# Substitutions at a nanobody interface with the ribonuclease P protein

A tryptophan stands beside an arginine and a lysine in a helix near the C-terminus of this bacterial ribonuclease P protein component. This protein is the target of the 122-residue nanobody whose mutants are compared here.

Target sequence: MKTLILPKTLLLVKPWQYKKVYDQGKRVRGHNFTLIYLPNSTAGNKLGISIHGVRQAVCRNRIKRIIREFFRQHRDFIEPFSDVVVAVRPGFVPNSPQEVEAAVSALLARRKWAGKETDSGAVAMKVS

Starting nanobody: EVQLVESGGRLVRTGGSLRLSCAASGFTFSEYYMGWFRQAPGKEREVVAAISSRSWMAWHADSVKGRFTISRDNAKNTVYLQMNSLKPEDTAVYYCAAKGPWLYDDNGEIYWGQGTQVTVSS

Predicted starting complex, target first:
């Protein structure tokens, strides 16, 4: 059995790391979550999780655990390698890493294929 | 010169299966996002499935989820679309597409194949 290890070096843990991503990163908005990413000069993506409007600690911890497991399975999900914050809002309630994968894959596919013009926002609005 | 060459499209009955292939050349295949699109008569071209370059993370449109599976073989510079439980509404020209290599680089061109016809009869 192969065990996937998620080293601490792949996590955003300090407030200044989050602030840098929030201040300088690009946003890709999904349903009840947003990916905020800022390319880094390292050998891999780094994950931060920010949960908003979810009061119960059990619920917040469950969401974090599921998102971390998704990242453990898909370490290279953002290209180029970036510091990535997954900003969760109320209503994003995945029950498995596969549900996170589905949501993230849909969002990234839309971002990748919709943004072929000089103004990616305009292209996305035209597809409605 | 970038080339994407689709193959495998044909006439099949409802409930049947097909496997499409797309052979790629002229670029570093392992660095590119690959996708399958389709265009039915009188409709706009739509993305059906996509697969990332370095993570084998696959995405499928809701209309085909559970029935279609995208995959890639970087050693053969080939992307595949396995289509099961085919329906008449899946009738379309299917196009292989490549866009690389960076997610946030909106200036990247989309390279298209010539298309392969899939027809699903009742």
């Amino acid at each position: 059995m192969k065990t996937l290890i998620l080293p601490k070096t792949l996590l955003l843990v300090k407030p200044w790391q989050y602030k840098k991503v929030y201040d300088q990163g690009k946003r890709v908005r999904g349903h009840n979550f947003t990916l905020i990413y800022l390319p880094n000069s390292t050998a891999g993506n780094k994950l931060g999780i920010s949960i908003h409007g979810v009061r119960q600690a059990v619920c917040r911890n469950r969401i974090k655990r599921i998102i971390r497991e998704f990242f453990r399975q898909h370490r290279d999900f953002i290209e180029p390698f970036s510091d990535v914050v997954v900003a969760v809002r109320p209503g994003f309630v995945p029950n498995s890493p596969q549900e996170v994968e589905a949501a993230v894959s849909a969002l990234l596919a839309r971002r990748k294929w919709a943004g072929k013009e000089t103004d990616s926002g305009a292209v996305a609005m035209k597809v409605s | 010169e970038v080339q994407l060459v689709e193959s495998g499209g044909r006439l099949v009955r409802t409930g049947g299966s097909l496997r499409l292939s797309c052979a790629a050349s002229g670029f570093t295949f392992s660095e590119y996002y690959m996708g399958w699109f389709r265009q039915a008569p009188g409709k706009e071209r739509e993305v059906v499935a996509a697969i990332s370059s370095r993570s084998w993370m696959a995405w499928h449109a809701d209309s085909v989820k559970g029935r279609f599976t995208i995959s890639r073989d970087n050693a053969k510079n080939t992307v595949y679309l396995q289509m099961n439980s085919l329906k008449p509404e899946d009738t379309a020209v299917y196009y292989c597409a490549a866009k690389g290599p960076w997610l946030y680089d909106d200036n990247g061109e989309i390279y298209w194949g010539q298309g392969t016809q899939v027809t699903v009869s009742s």

All structures and binding outcomes are computational estimates, and none has been measured. Numbering is sequential along each chain and follows no antibody scheme. Residues belong to the nanobody unless assigned to the target. Each mutant is built on the reference, the best design so far, and compared with it.

## 1. P101A

P101 lies in CDR3, and its contacts are unknown because the starting design cannot be placed reliably on the target. Predicted binding strength is higher for P101A, which becomes the reference. A101 rests against target E79, and its backbone hydrogen-bonds to target K112. Removing the proline ring probably lets the loop adopt a more suitable conformation.

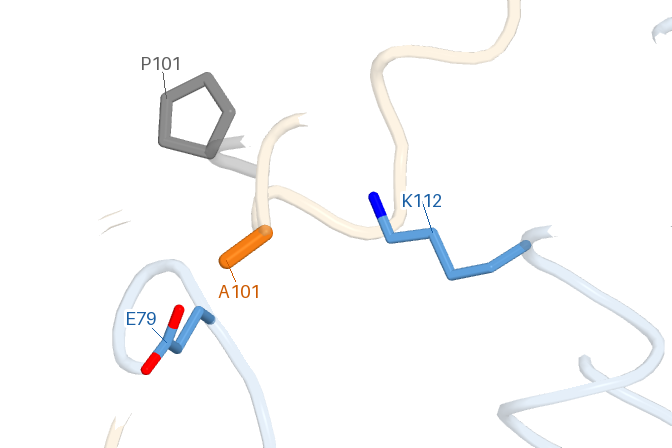
P101A beside target E79 and K112, with the old side chain gray, the new one orange and target residues blue. In every panel, a dashed line is a polar contact in that particular model; a bond that most other predictions lack is treated as absent in the text.

## 2. Y33F

Y33 in CDR1 lies against target K112. When Y33F is introduced, modelled binding is essentially unchanged, and the reference stands. Phenylalanine touches target K112 and W113, suggesting that the hydroxyl is dispensable.

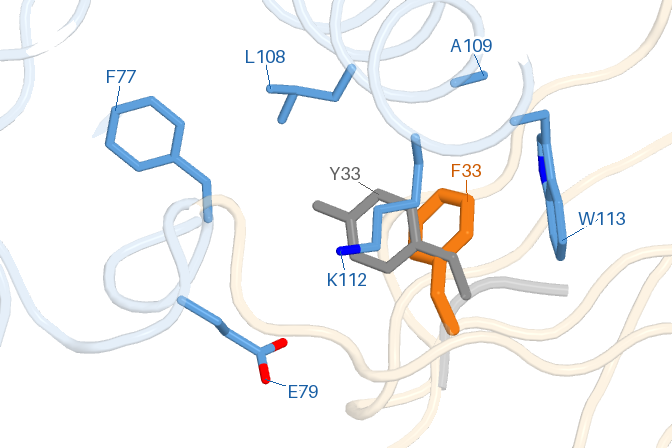
Y33F with target residues including L108, K112 and W113.

## 3. D105Y

D105 in CDR3 has no consistent partner on the target. With D105Y in place, predicted affinity rises, and the substitution is kept. Y105 packs against target P39 and P80, while D106 gains a salt bridge to target K112. Aromatic rings associate readily with prolines, which plausibly explains the gain.

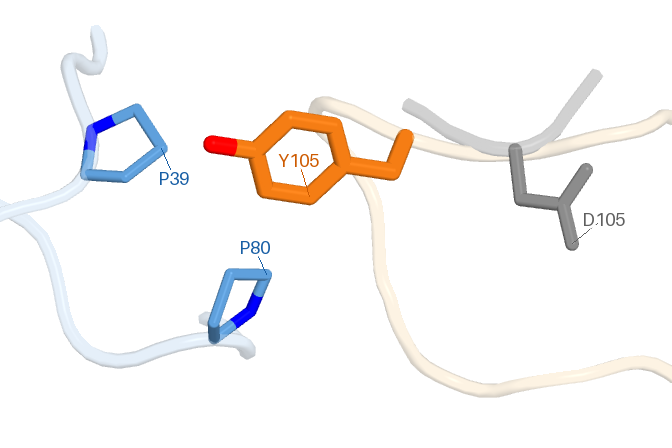
D105Y with target P39 and P80.

## 4. W56N

W56 in CDR2 contacts target F70, H74 and F77. Next to the reference, the W56N mutant is predicted to bind far worse, and no dependable complex emerges. In this background, CDR2 apparently relies on the large indole ring to cover the aromatic patch.

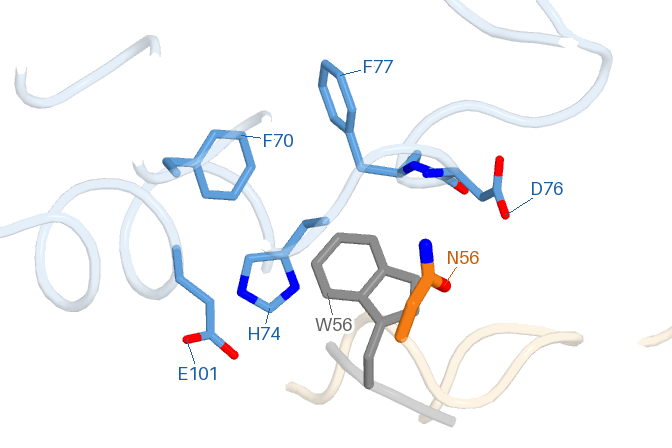
W56N with target residues including F70, H74 and F77.

## 5. E31K, M34L, R54K and W56N

In CDR1, E31 makes no lasting contact and M34 grazes target W113. In CDR2, R54 forms salt bridges with target D76 and E79, and W56 covers the aromatic patch. The four substitutions greatly weaken computed binding and leave the placement uncertain. W56N alone could account for this, so the others cannot be judged.

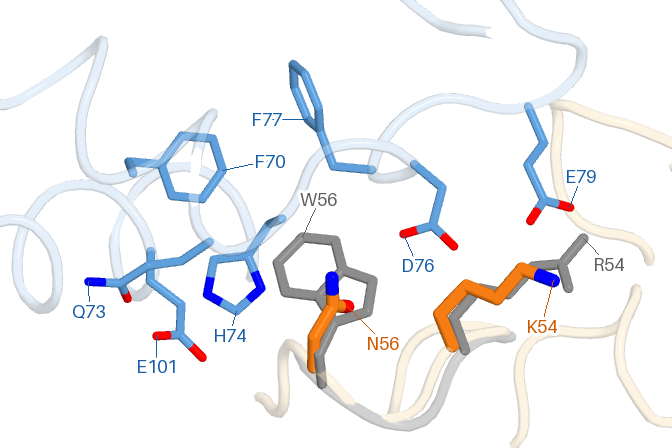
W56N and R54K laid onto the reference pose, near target F70, H74, D76, F77 and E79.

## 6. L103F and D106E

In CDR3, L103 touches target Y37 and R111 and shares a backbone hydrogen bond with target E79. D106 forms salt bridges with target R111 and K112. The predicted effect of L103F with D106E is strongly unfavorable, with no reliable binding arrangement. Both side chains grow and might disturb the loop's fit, but their effects are not separated.

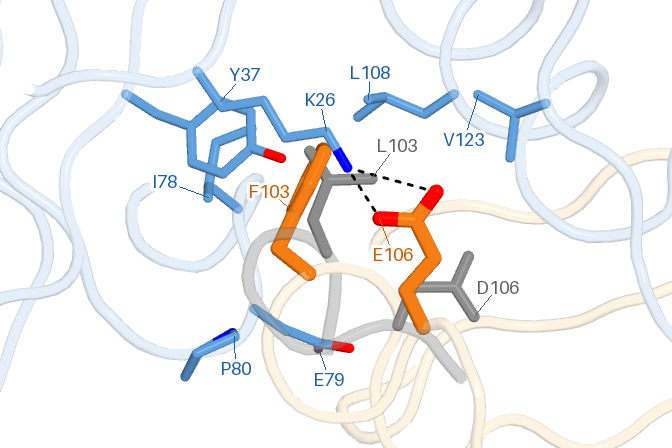
L103F and D106E with target residues including Y37, I78 and E79.

## 7. K99R

K99 in CDR3 lies along target K112 and W113 and hydrogen-bonds to the backbone of the former. Computed binding strength is higher for K99R, which is carried forward. Arginine retains the hydrogen bond and adds a salt bridge to target E117, probably through its longer reach. Elsewhere, L103 and Y105 gain backbone hydrogen bonds to target R111, although R54 and D106 each lose a salt bridge.

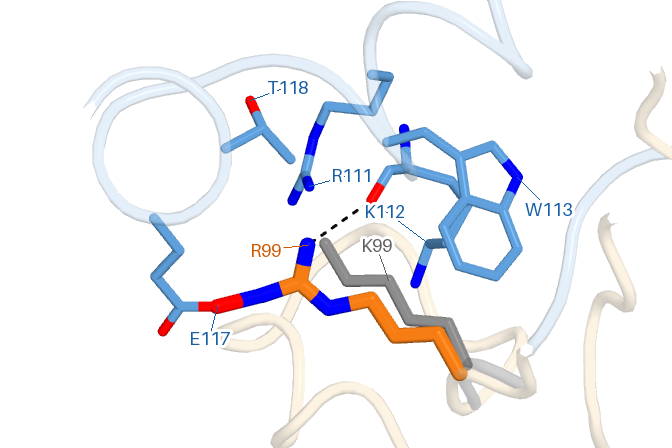
K99R with target residues including K112, W113 and E117.

## 8. A50S and L103F

A50 in CDR2 touches target W113, while L103 now sits against target Y37, I78 and K112. When A50S and L103F are introduced, predicted binding improves, and both enter the reference. S50 adds a hydrogen bond to target W113. F103 contacts target Y37, L108, R111 and K112 and preserves the backbone bond to target E79. Either substitution may be responsible, but phenylalanine is evidently tolerated here, which casts some suspicion on D106E in mutant 6.

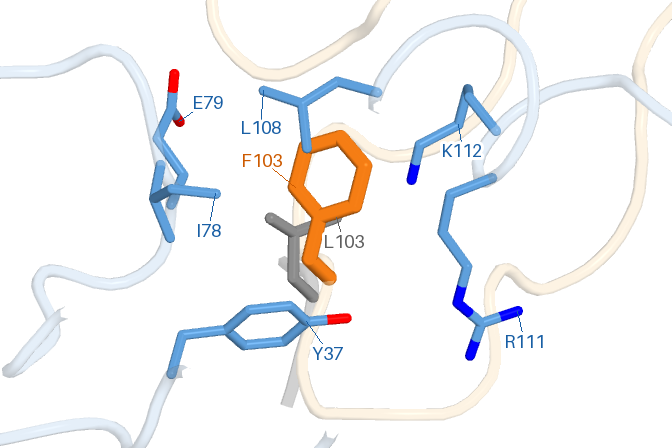
L103F with target residues including Y37, L108, R111 and K112.

## 9. S50L, S55L, W59T and G108N

In CDR2, S50 bonds to target W113, S55 brushes target H74, D76 and F77, and W59 covers target S105, A106 and A109. G108 in CDR3 has no regular contact. Together the substitutions sharply weaken modelled binding, and the nanobody cannot be confidently positioned. Crowding at position 50 and lost helix coverage at 59 are plausible causes, though neither is isolated.

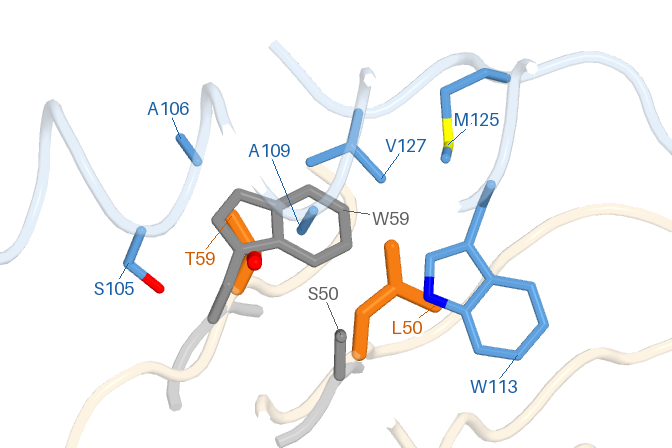
W59T and S50L with target residues including S105, A106, A109 and W113.

## 10. S53T and Y104Q

S53 in CDR2 hydrogen-bonds to target E79. Y104 in CDR3 spreads over target G25, K26, Y37, L38 and P39, with hydrogen bonds to target Q24 and K26. Next to the reference, the double mutant is expected to bind far worse. The nanobody shifts, and T53 keeps its hydrogen bond while Q104 finds no stable partner. Loss of the tyrosine is therefore the likelier cause.

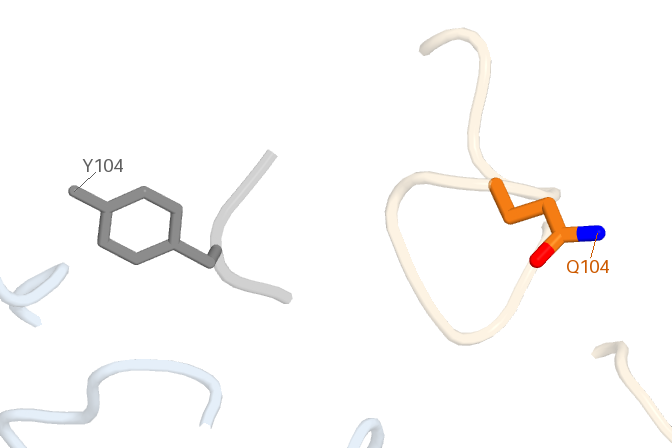
Y104Q, with the old binder laid onto the new pose and no target residue close enough to draw.

## 11. Y33G, S53Y, Y104L and I110L

Y33 touches target K112, S53 bonds to target E79, Y104 covers the target strands at K26 and Y37, and I110 in CDR3 meets target W113. These substitutions greatly weaken predicted binding. In a shifted pose, G33 makes scant contact, Y53 touches target E79 without the hydrogen bond, L104 moves toward target I78 and L108, and L110 stays on target W113. R99 and G100 lose their bonds to target K112, suggesting a broad disruption that cannot be assigned to one substitution.

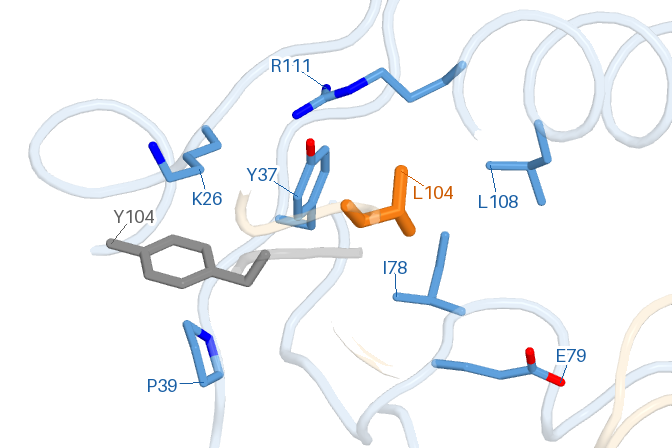
Y104L with target residues including K26, Y37, I78 and L108.

## 12. S55G

S55 in CDR2 only skims target H74, D76 and F77. The computed effect of S55G is about neutral, and serine is retained. Glycine makes no persistent contact, so this side chain seems to contribute little.

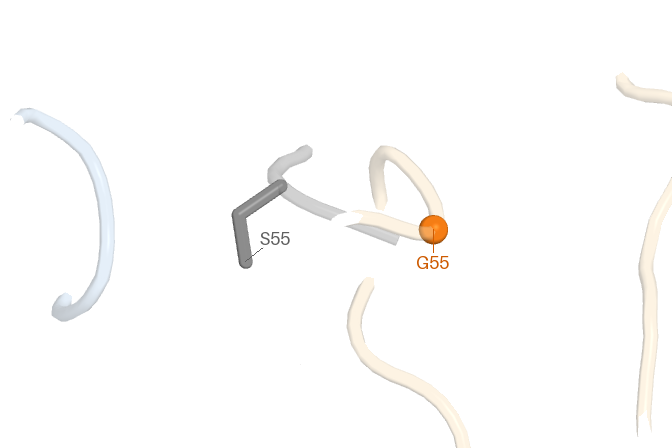
S55G, with the old binder laid onto the new pose and no target residue close enough to draw.

## 13. M57N

M57 in CDR2 nestles among target F70, F77, E101, V104 and S105. Predicted binding strength is far lower for M57N than for the reference, and its contacts cannot be assigned. A short polar amide is probably ill suited to this largely hydrophobic patch.

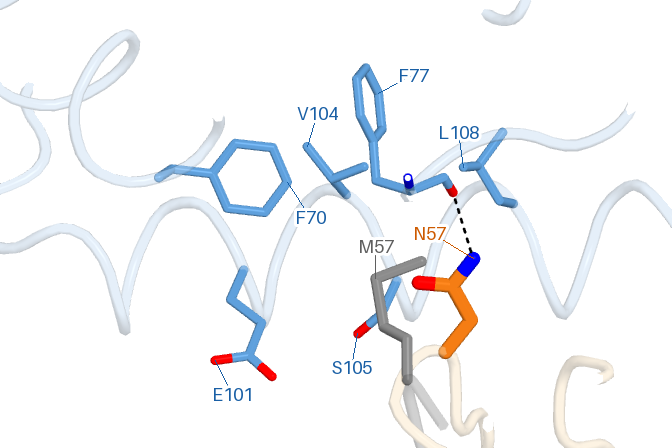
M57N with target residues including F70, F77 and V104.

## 14. R99I and F103L

In CDR3, R99 engages target K112, W113 and E117, and F103 lies among target Y37, L108, R111 and K112. When R99I and F103L are introduced, modelled binding is much weakened, and no trustworthy pose remains. Leucine served at 103 in earlier references, so the likelier cause is I99, whose side chain can form neither the hydrogen bond nor the salt bridge of arginine.

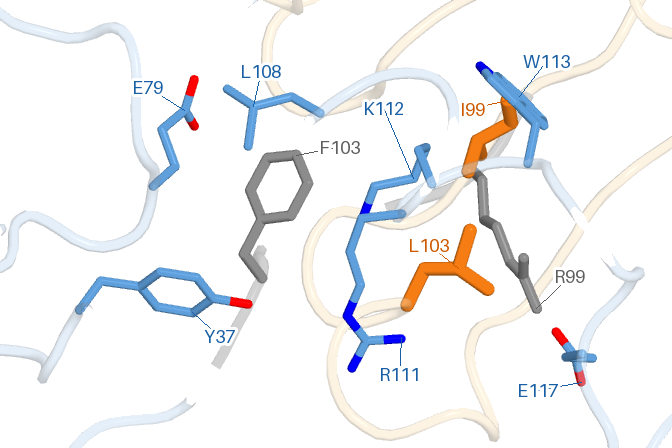
F103L and R99I laid onto the reference pose, near target Y37, K112, W113 and E117.

## 15. W59Y and W102K

W59 in CDR2 covers target S105, A106 and A109. W102 in CDR3 touches target E79 and P80, and its backbone bonds to target K112. With W59Y and W102K in place, predicted affinity holds, and the reference is unchanged. Both new residues reproduce these contacts, suggesting that a smaller aromatic ring suffices at 59 and that none is needed at 102.

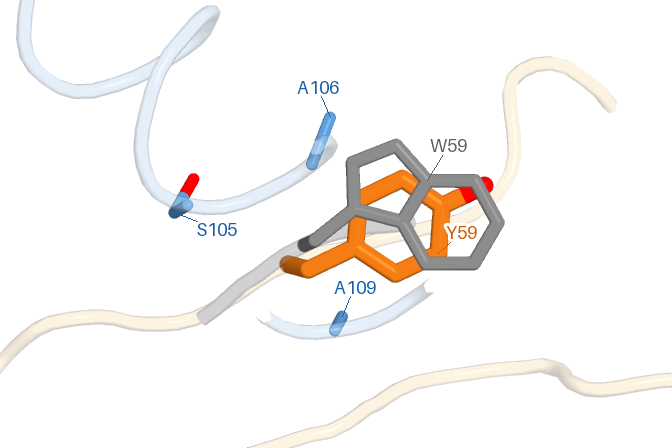
W59Y with target S105, A106 and A109.

## 16. W56N, G100S, W102D and F103L

In the current reference, W56 in CDR2 no longer has a steady contact. In CDR3, G100 and W102 bond to target K112 through their backbones, W102 also touches target E79 and P80, and F103 lies between target Y37 and the helix bearing K112. Next to the reference, this mutant is predicted to bind better, and all four substitutions are kept.

S100 and D102 preserve the backbone bonds, L103 regains its own to target Y37 and R111, and N56 just reaches target E101. The aspartate may suit the nearby positive charges, but no substitution can be credited alone. Unlike in mutant 4, W56N is tolerated, perhaps because M57 covers the aromatic patch and the tryptophan has already left it.

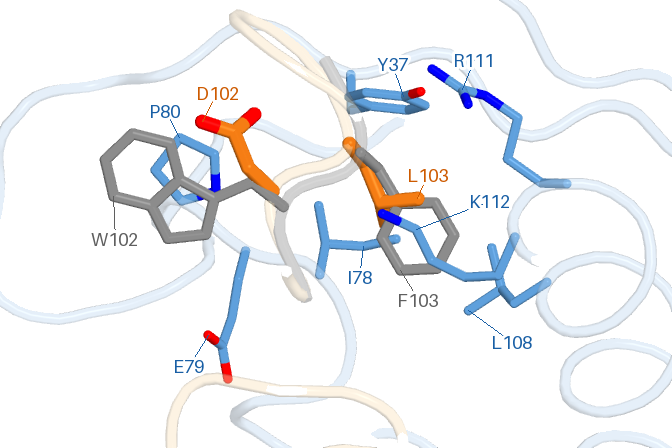
F103L and W102D with target residues including Y37, E79, R111 and K112.

## 17. M57R

M57 now contacts target F70, H74, F77, E101 and V104. M57R severely weakens predicted binding, leaving no well-defined complex. As with asparagine, a polar group appears unwelcome against the phenylalanines, even though target E101 offers an opposite charge.

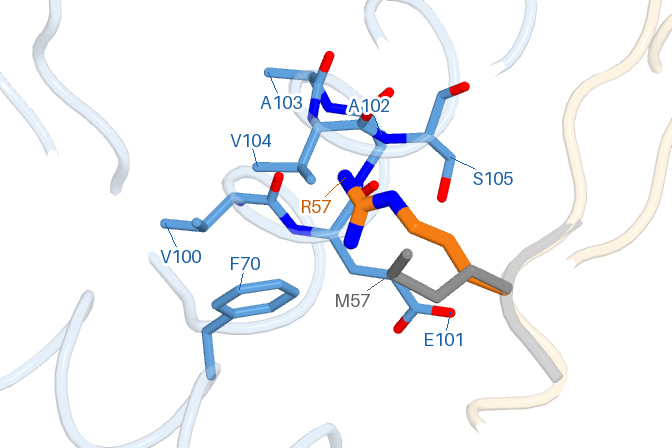
M57R laid onto the reference pose, near target F70, E101, V104 and S105.

## The resulting design and what the target favors

Mutant 16 is the best design overall and is predicted to bind far better than the start. It carries A50S, W56N, K99R, G100S, P101A, W102D and D105Y.

Final sequence: EVQLVESGGRLVRTGGSLRLSCAASGFTFSEYYMGWFRQAPGKEREVVASISSRSNMAWHADSVKGRFTISRDNAKNTVYLQMNSLKPEDTAVYYCAARSADLYYDNGEIYWGQGTQVTVSS

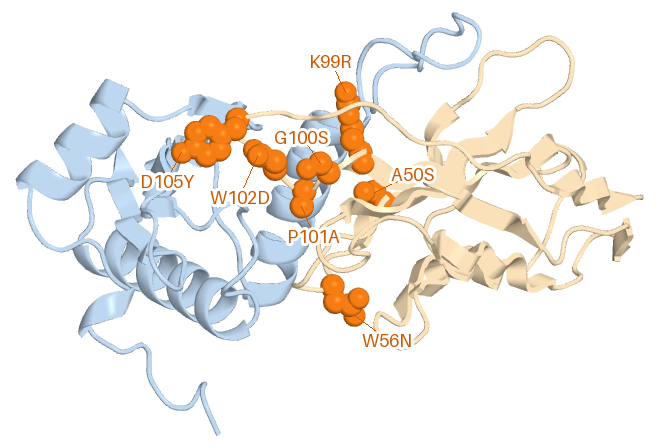
The final complex, with the target pale blue, the binder pale orange and side chains that differ from the start as orange spheres.

The predictions favor a binder that surrounds target W113, here with F37, V47, S50, A97, R99 and I110, and offers CDR3 backbone hydrogen bonds to target K112 and E79. Single substitutions support arginine at 99, alanine over proline at 101, and tyrosine at 105 against target P39 and P80. They also support a hydrophobic methionine at 57 against target F70 and F77.

Evidence from combined substitutions is less direct. It points to a small residue such as serine at 50, an aromatic ring at 59, leucine or phenylalanine at 103, and tyrosine at 104, while S53 and R54 supply polar partners for target E79. Position 102 accepts varied side chains, and Y33F and S55G appear neutral.

The predictions argue against polar or charged residues at 57 and, more tentatively, against bulk at 50 or removal of the positive charge at 99 or the ring at 104. Replacing W56 is disfavored while that tryptophan rests on the target's aromatic patch.